Interviewer: The target is a four-helix bundle copper-binding protein from Bacteroidota: MNQTHQHDNSQNKDLLSILAQCADECDTCFDACLDNERTDALTKAIRLCRDCAKICRVTASFVASNSEVAKQVVSLCADICKKCAEVCSQDTDIEKETMHCAKICRDCEEACRSYK

The starting antibody Fv, numbered sequentially along its heavy (H:) and light (L:) chains, is: VH: QVQLQQSDAELVKPGASVKISCKASGYTKTYYDIHWVKQKPEQGLEWIGYILLQAGFTKYNEKFKGKATLTADKSSSTAYMQLNSLTSEDSAVYFCKMDLVDYWGQGTTLTVSS VL: DIVMTQSQKFMSTSLGNRVSVTCKASQNVYNMLAWFQQKPGQSPKTLIYSASKRASGVPDRFTGSGSGTDFTLTINNVQSEDLAEYFCQQLYSTVDTFGGGTKLEIK

Co-folded model of the target and the binder:
């Protein structure tokens, strides 16, 4: 029986769920940007979505395993989600996919920042 | 062809609880967000929150925390909103919607009457 | 919360005219703004997303413009079926908020 593990996992389940969604949204946004006529104008979004999807999935692993360094990894993940959301929301040629990705990345950043 | 079908109108007494459903059909994507919106007669729209239909993650407008609880049944592609401790201020039409596909449910009218 | 203000609650016009519905955000929402149409007794329908992009099936007489804090929905060549309430929504914040709405009457 692991009482500390169960206690931590209730909040971790919410974080793990948004990390998974954010990773999938970033991959969807990455693919949508590559299909766009203006792909060259979306280079920053493409690269940040790629990076954000990777870090969200890695962070989920550290959180689920209760790693000693999970706080540091979650903090980096929050920073990357913030940057991704900013680029996706500030592009004047925003598609539905980039708009939705920005919203999910902001929720993911918030959840990461609340990790104790 | 995506459709959002909401449960029927409800007439309830103050202090009761009600659970409104929103069944999604005609789509195959895994990660959809179902948003809930309140519209009182002669008033505008208020965003209540959303739930990720598959993952179960929820986000609430702070005004509705404690009033509304969002849940989902993955197997039936159905989202639920429970409203607690009902008062006349809760009488409204409640909509569910999907942002990515721009579909709105038909609305569920809730009347709280003494 | 980001407050969305539609200063005109009611507008009246004639067929064929051009009308502009305005929406002001209390802070920068970039172009993360949508416009909706709600006809009496119906569910809302998306007209414009990303401030200026028409949703599928929306006539080209509906146009959206603006960014940041000031947004406009323009209806050219107003038709009788445009009798509706129009409202904006910002999608930038983690808490979505709506404008108060503008009811359009057609003489």
């Amino acid at each position: 029986m692991n009482q500390t593990h169960q206690h931590d996992n209730s909040q971790n389940k919410d974080l793990l769920s948004i990390l998974a969604q954010c990773a999938d949204e970033c991959d969807t946004c990455f693919d949508a940007c590559l299909d766009n006529e203006r792909t060259d104008a979306l280079t920053k979004a493409i690269r940040l979505c790629r990076d954000c999807a990777k870090i969200c999935r890695v962070t989920a692993s550290f959180v689920a395993s209760n790693s000693e360094v999970a706080k540091q990894v979650v903090s980096l993940c929050a920073d990357i989600c913030k940057k991704c959301a900013e680029v996706c929301s500030q592009d004047t040629d925003i598609e539905k996919e980039t708009m939705h990705c920005a919203k999910i990345c902001r929720d993911c950043e918030e959840a990461c920042r609340s990790y104790k | 062809q995506v459709q959002l079908q909401q449960s029927d109108a409800e007439l309830v007494k103050p202090g009761a609880s009600v659970k409104i459903s929103c069944k999604a059909s005609g789509y195959t994507k895994t990660y959809y967000d179902i948003h809930w919106v309140k519209q009182k007669p002669e008033q505008g729209l208020e965003w209540i929150g959303y739930i990720l239909l598959q993952a179960g993650f929820t986000k609430y407008n702070e005004k509705f925390k404690g009033k509304a609880t969002l849940t989902a049944d993955k197997s039936s592609s159905t989202a639920y909103m429970q409203l607690n401790s009902l008062t006349s201020e809760d009488s409204a039409v409640y909509f569910c919607k999907m942002d990515l596909v721009d579909y709105w449910g038909q609305g569920t009218t809730l009347t709280v009457s003494s | 919360d980001i407050v969305m203000t539609q200063s005109q609650k009611f507008m009246s016009t004639s067929l064929g005219n051009r009308v502009s519905v305005t929406c002001k955000a209390s802070q920068n929402v970039y172009n993360m703004l949508a416009w909706f149409q709600q006809k009496p007794g119906q569910s809302p329908k998306t007209l414009i997303y990303s401030a200026s992009k028409r949703a599928s099936g929306v006539p080209d007489r509906f146009t959206g413009s603006g960014s940041g804090t000031d947004f406009t929905l323009t209806i050219n060549n107003v038709q009788s079926e445009d009798l509706a309430e129009y409202f904006c929504q910002q999608l930038y914040s983690t808490v979505d908020t709506f404008g108060g709405g503008t009811k359009l009457e057609i003489k």

Designer: Every structure and outcome here is a computed prediction, not a measurement.

Interviewer: Does H:Y31->N + L:Y30->E + L:N31->K + L:M32->N cost us any binding?

Designer: Yes, predicted binding drops. L:M32's packing against the target's S89 and M99 fades, as does L:N31's against I94 and H:Y31's against Q21 and D24. L:E30 lacks the tyrosine's hydrogen bond to Q90. Any of these losses could contribute.

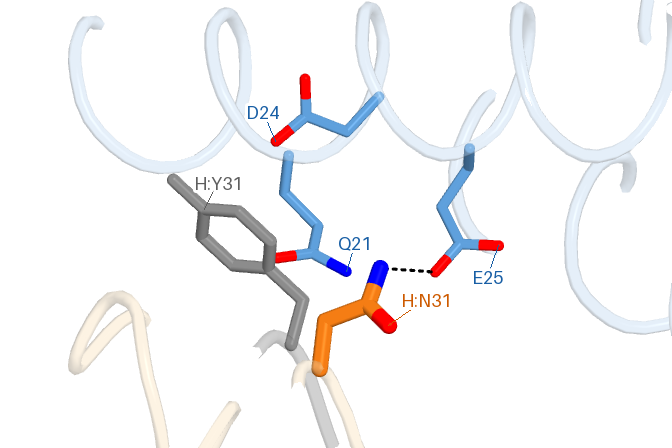
H:Y31->N near Q21 and D24, with the old side chain gray, the new orange and target residues blue. Throughout, dashed lines are the polar contacts of just the one model drawn; some don't hold up in repeat predictions, and the text doesn't count them.

Interviewer: True or false: H:L52->I + L:Y30->R + L:M32->Q changes binding very little.

Designer: False; predicted binding deteriorates sharply. The original residues meet the target at Q21, Q90, S89 and M99, but this candidate cannot be placed reliably, so contacts cannot explain the drop.

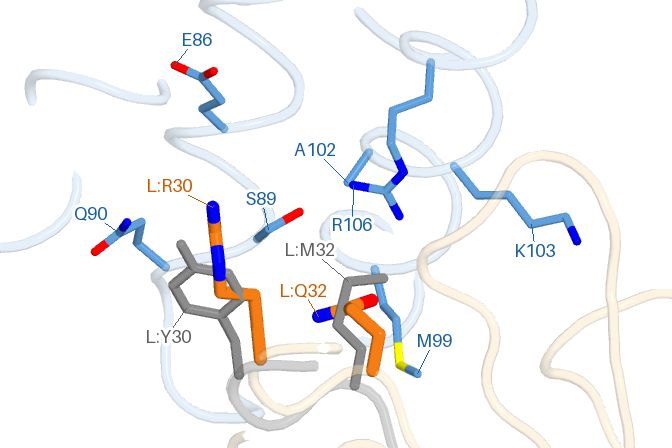
L:M32->Q + L:Y30->R near target S89, Q90 and M99.

Interviewer: Tell me whether H:A55->S + H:F57->S makes binding better or worse.

Designer: Far worse, as modelled. The serines form hydrogen bonds to target S17 and D14, but the ring covering D14 and I18 is gone. Those bonds probably cannot replace its nonpolar surface.

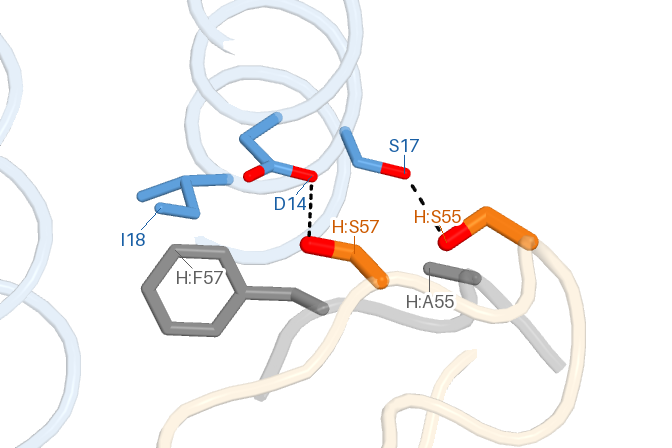
H:F57->S + H:A55->S near target D14, S17 and I18.

Interviewer: How would binding shift with H:Y31->F + H:Y50->I + L:Y30->E + L:N31->D?

Designer: It is expected to weaken greatly. The tyrosines that hydrogen-bond to target D107 and Q90 are removed, though without a dependable pose the cause stays uncertain.

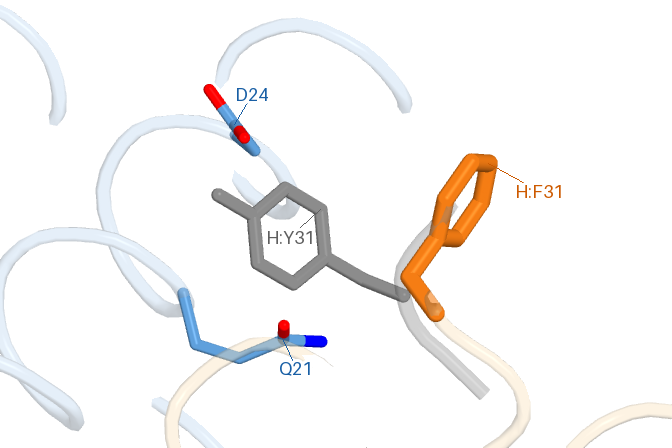
H:Y31->F, laid onto the earlier design's pose, near target Q21 and D24.

Interviewer: After H:A55->S + H:F57->Y + L:A55->E + L:Y92->N, does binding go down?

Designer: No, predicted binding goes up, making this our baseline. L:E55 forms a salt bridge with target K96, where alanine had no steady contact. L:N92 keeps the backbone hydrogen bond to R106 and adds another, while H:Y57 still covers D14 and I18. The added polar pairings plausibly help, but neither is isolated.

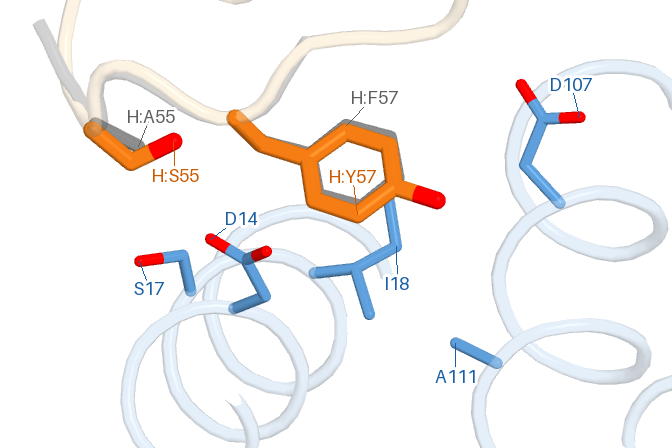
H:F57->Y + H:A55->S near target D14, S17 and I18.

Interviewer: Is there a cost to H:Y31->R + H:Y57->V + H:L100->N + L:Y30->G?

Designer: Yes, modelled binding weakens. H:R31 gains a salt bridge to target D24, and H:V57 still touches D14 and I18. However, glycine gives up the Q90 hydrogen bond, and H:N100 loses leucine's contact with K96.

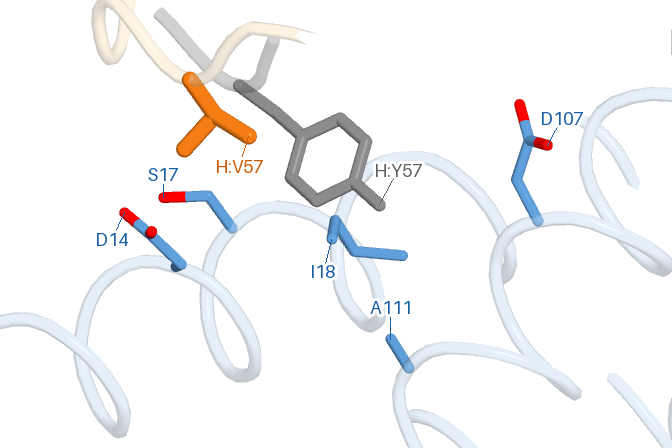
H:Y57->V near target D14 and I18.

Interviewer: True or false: H:Y50->N + L:Y49->W + L:S50->R + L:E55->R makes little difference against the baseline.

Designer: False; computed binding deteriorates. L:W49 and L:R50 reach target M99, but H:N50 loses D107 and L:R55 loses the K96 salt bridge. Asparagine is probably too short, and arginine has an unfavorable charge for meeting lysine.

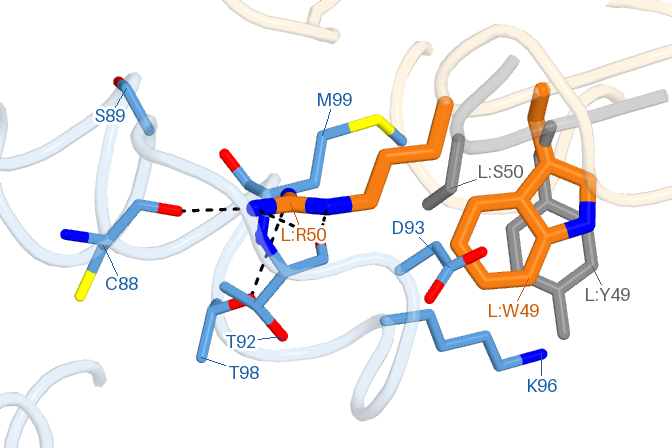
L:S50->R + L:Y49->W near target C88, K96, T98 and M99.

Interviewer: Is binding better or worse with H:D33->S + H:L100->P?

Designer: Worse, in the prediction. Serine keeps the hydrogen bond to target H100 but no longer packs against it. Proline retains leucine's partners, K96 and H100, yet may strain the loop. The contacts give only a partial explanation.

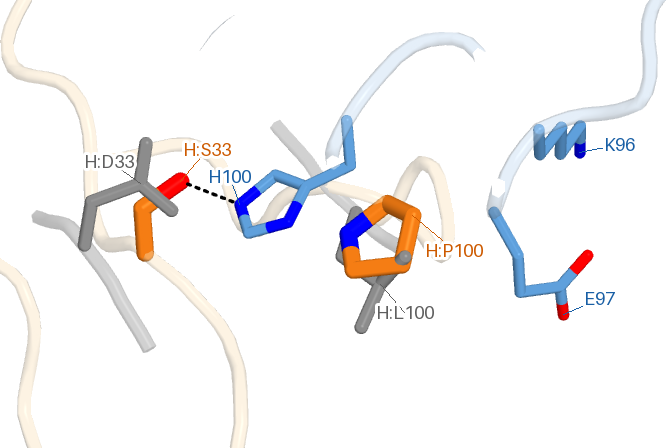
H:L100->P + H:D33->S near target K96 and H100.

Interviewer: What would H:L100->N + L:K53->H + L:T94->R do to binding?

Designer: It is predicted to weaken. L:R94 trades contact with target R106 and D107 for salt bridges to E109 and E110. Meanwhile, L:H53 gives up lysine's bridges to D93 and E95, and H:N100 again loses K96.

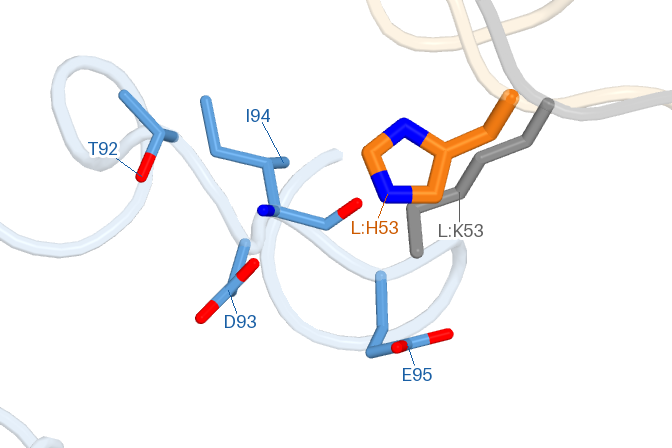
L:K53->H near target D93, I94 and E95.

Interviewer: Does binding fall after H:L52->M + L:S50->D?

Designer: Yes, predicted binding falls. Methionine adds contact with target I104, but L:D50 leaves I94 for M99, losing serine's hydrogen bond to the target backbone. A carboxylate may be unwelcome near the acidic D93 and E95.

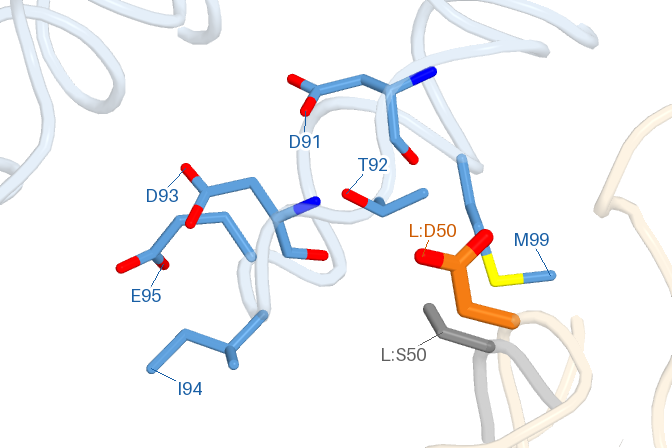
L:S50->D near target D93, I94, E95 and M99.

Interviewer: Do we lose anything with H:I34->M + H:Q54->G + L:L91->F?

Designer: No, modelled binding improves, and this becomes the baseline. L:F91 rests on target M99, where leucine touched both M99 and K103. H:L100 shifts onto M99 and K103, and H:V101 meets K96. Better nonpolar packing may outweigh the lost salt bridge from H:D99 to K103 and hydrogen bond from L:Y30 to Q90. Neither new heavy-chain residue steadily contacts the target, though either could act indirectly.

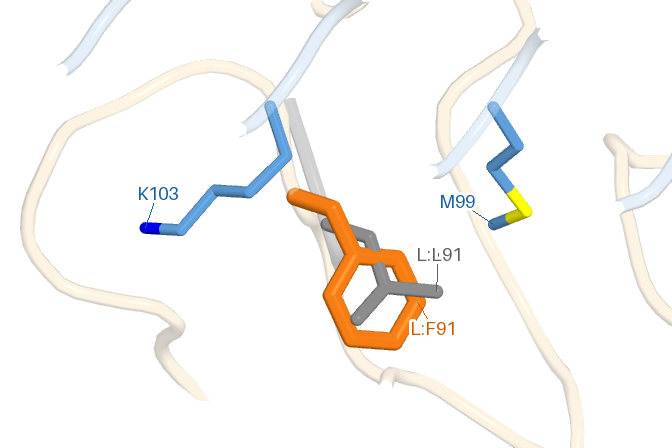
L:L91->F near target M99 and K103.

Interviewer: True or false: binding hardly changes with H:L52->E + H:K59->Y + L:S93->K.

Designer: False; it is predicted to be far weaker. H:E52 only grazes target Q21, H:Y59 loses the E110 salt bridge, and H:Y50 leaves D107. L:K93 pairs with E110 instead, but gives up the backbone hydrogen bond to K103.

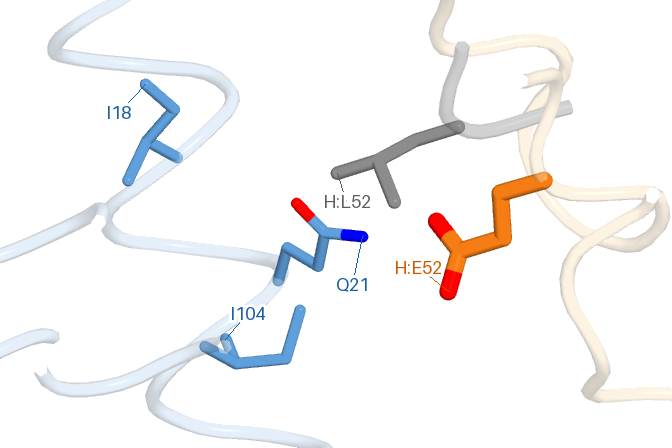
H:L52->E near target I18, Q21 and I104.

Interviewer: Tell me whether H:Y57->R + L:S93->N does better or worse than the baseline.

Designer: Much worse, as computed. Arginine forms a salt bridge with target D14 but abandons I18, again suggesting that this patch prefers a ring. L:N93 also loses the backbone bond to K103, so the blame may be shared.

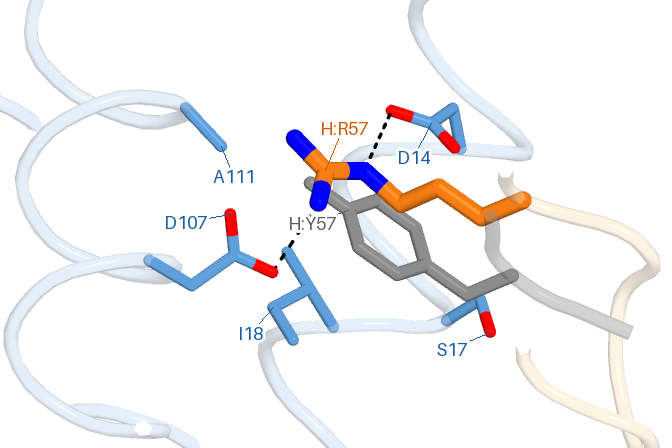
H:Y57->R near target D14, S17 and I18.

Interviewer: How would binding respond to H:D33->N + L:Y49->H + L:N92->H?

Designer: It is expected to weaken. The histidines add packing against target E95, M99 and R106, but H:N33 turns from H100 to Q21. Together with the serine candidate, this hints that aspartate suits the target histidine best.

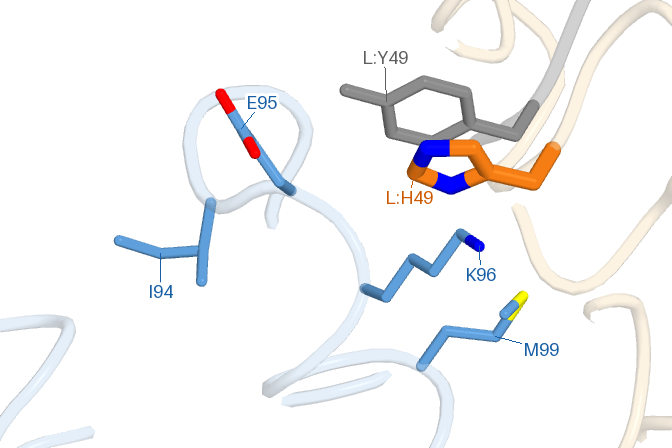
L:Y49->H near target E95, K96 and M99.

Interviewer: With H:Y31->K + L:F91->Q, does binding decline?

Designer: Yes, in the model it declines. Lysine swaps contact with target Q21 for a salt bridge to D24, while glutamine only brushes M99. Losing the ring against that methionine is a plausible cause.

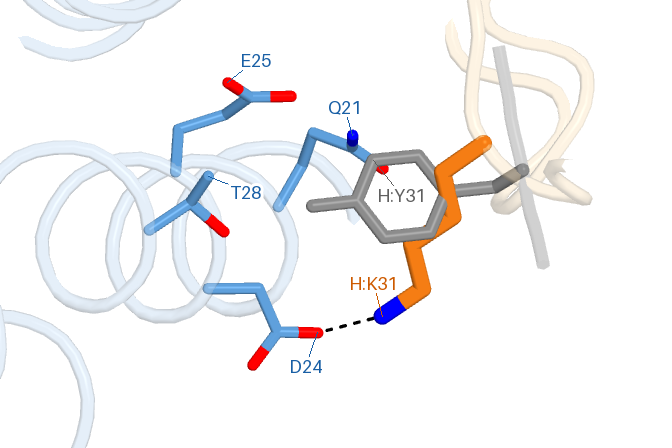
H:Y31->K near target Q21 and D24.

Interviewer: Does H:Y31->N + H:L52->I cost any binding?

Designer: No, predicted binding improves, and both mutations join the baseline. H:N31 replaces tyrosine's packing against target Q21 with a hydrogen bond, which suits two amides, while H:I52 keeps leucine's contact there. Each appeared earlier in a losing candidate, so the accompanying mutations or the background probably mattered.

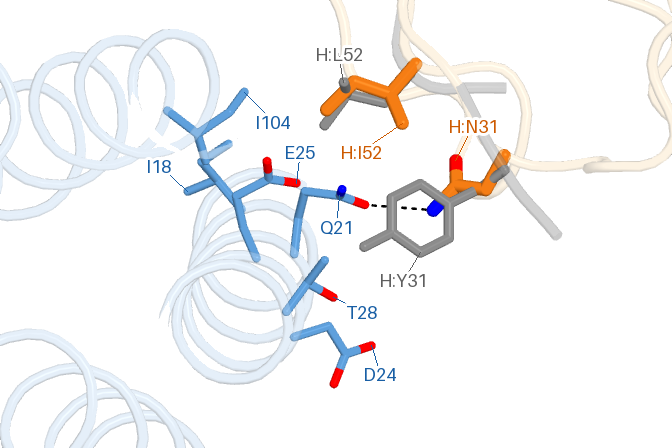
H:L52->I + H:Y31->N near target I18, Q21 and I104.

Interviewer: True or false: L:L33->W + L:K53->N changes binding very little.

Designer: True, as predicted binding is about level, and the baseline stays. Tryptophan, like leucine, scarcely reaches target M99. L:N53 exchanges salt bridges to D93 and E95 for hydrogen bonds to the backbone of D93 and I94, apparently an even trade.

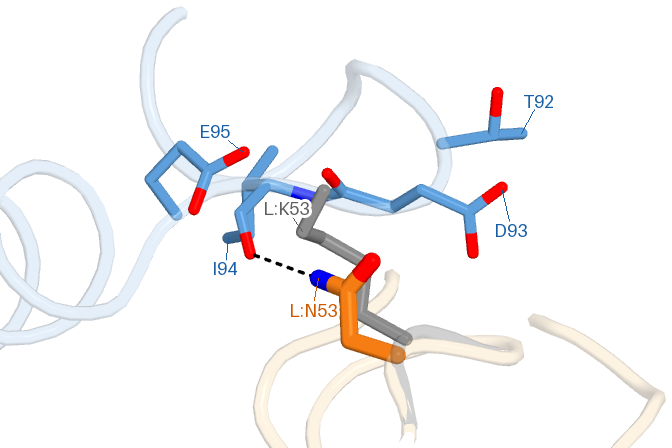
L:K53->N near target D93, I94 and E95.

Interviewer: Which design comes out best overall?

Designer: The one carrying H:Y31->N + H:I34->M + H:L52->I + H:Q54->G + H:A55->S + H:F57->Y + L:A55->E + L:L91->F + L:Y92->N. Its interface is confidently modelled, and its predicted binding is far better than at the start: VH: QVQLQQSDAELVKPGASVKISCKASGYTKTNYDMHWVKQKPEQGLEWIGYIILGSGYTKYNEKFKGKATLTADKSSSTAYMQLNSLTSEDSAVYFCKMDLVDYWGQGTTLTVSS VL: DIVMTQSQKFMSTSLGNRVSVTCKASQNVYNMLAWFQQKPGQSPKTLIYSASKRESGVPDRFTGSGSGTDFTLTINNVQSEDLAEYFCQQFNSTVDTFGGGTKLEIK

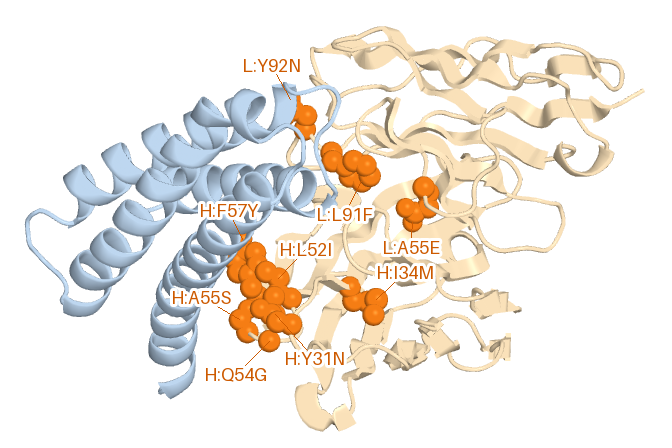
The final complex, with the target pale blue, the binder pale orange and side chains changed from the start as orange spheres.

Interviewer: What does this target want from a binder?

Designer: The predictions favor an aromatic ring at H:57 over target D14 and I18, and nonpolar side chains around M99, supplied by L:M32, L:F91 and H:L100. They also favor tyrosines at H:50 and L:30, facing D107 and Q90, and a small residue at L:50 beside I94.

Among polar partners, they favor H:D33 at target H100, L:N92 at R106, the L:S93 backbone at K103, and H:N31 at Q21 with H:I52 packed alongside. Complementary charges join L:E55 to K96, L:D96 to K103 and H:K59 to E110.

They disfavor replacing those rings and nonpolar side chains with small or charged ones, or putting a charge at L:50 or H:52. Because the mutations come in groups, each preference is an inference, but new salt bridges repeatedly fail to rescue predicted binding when packing is lost.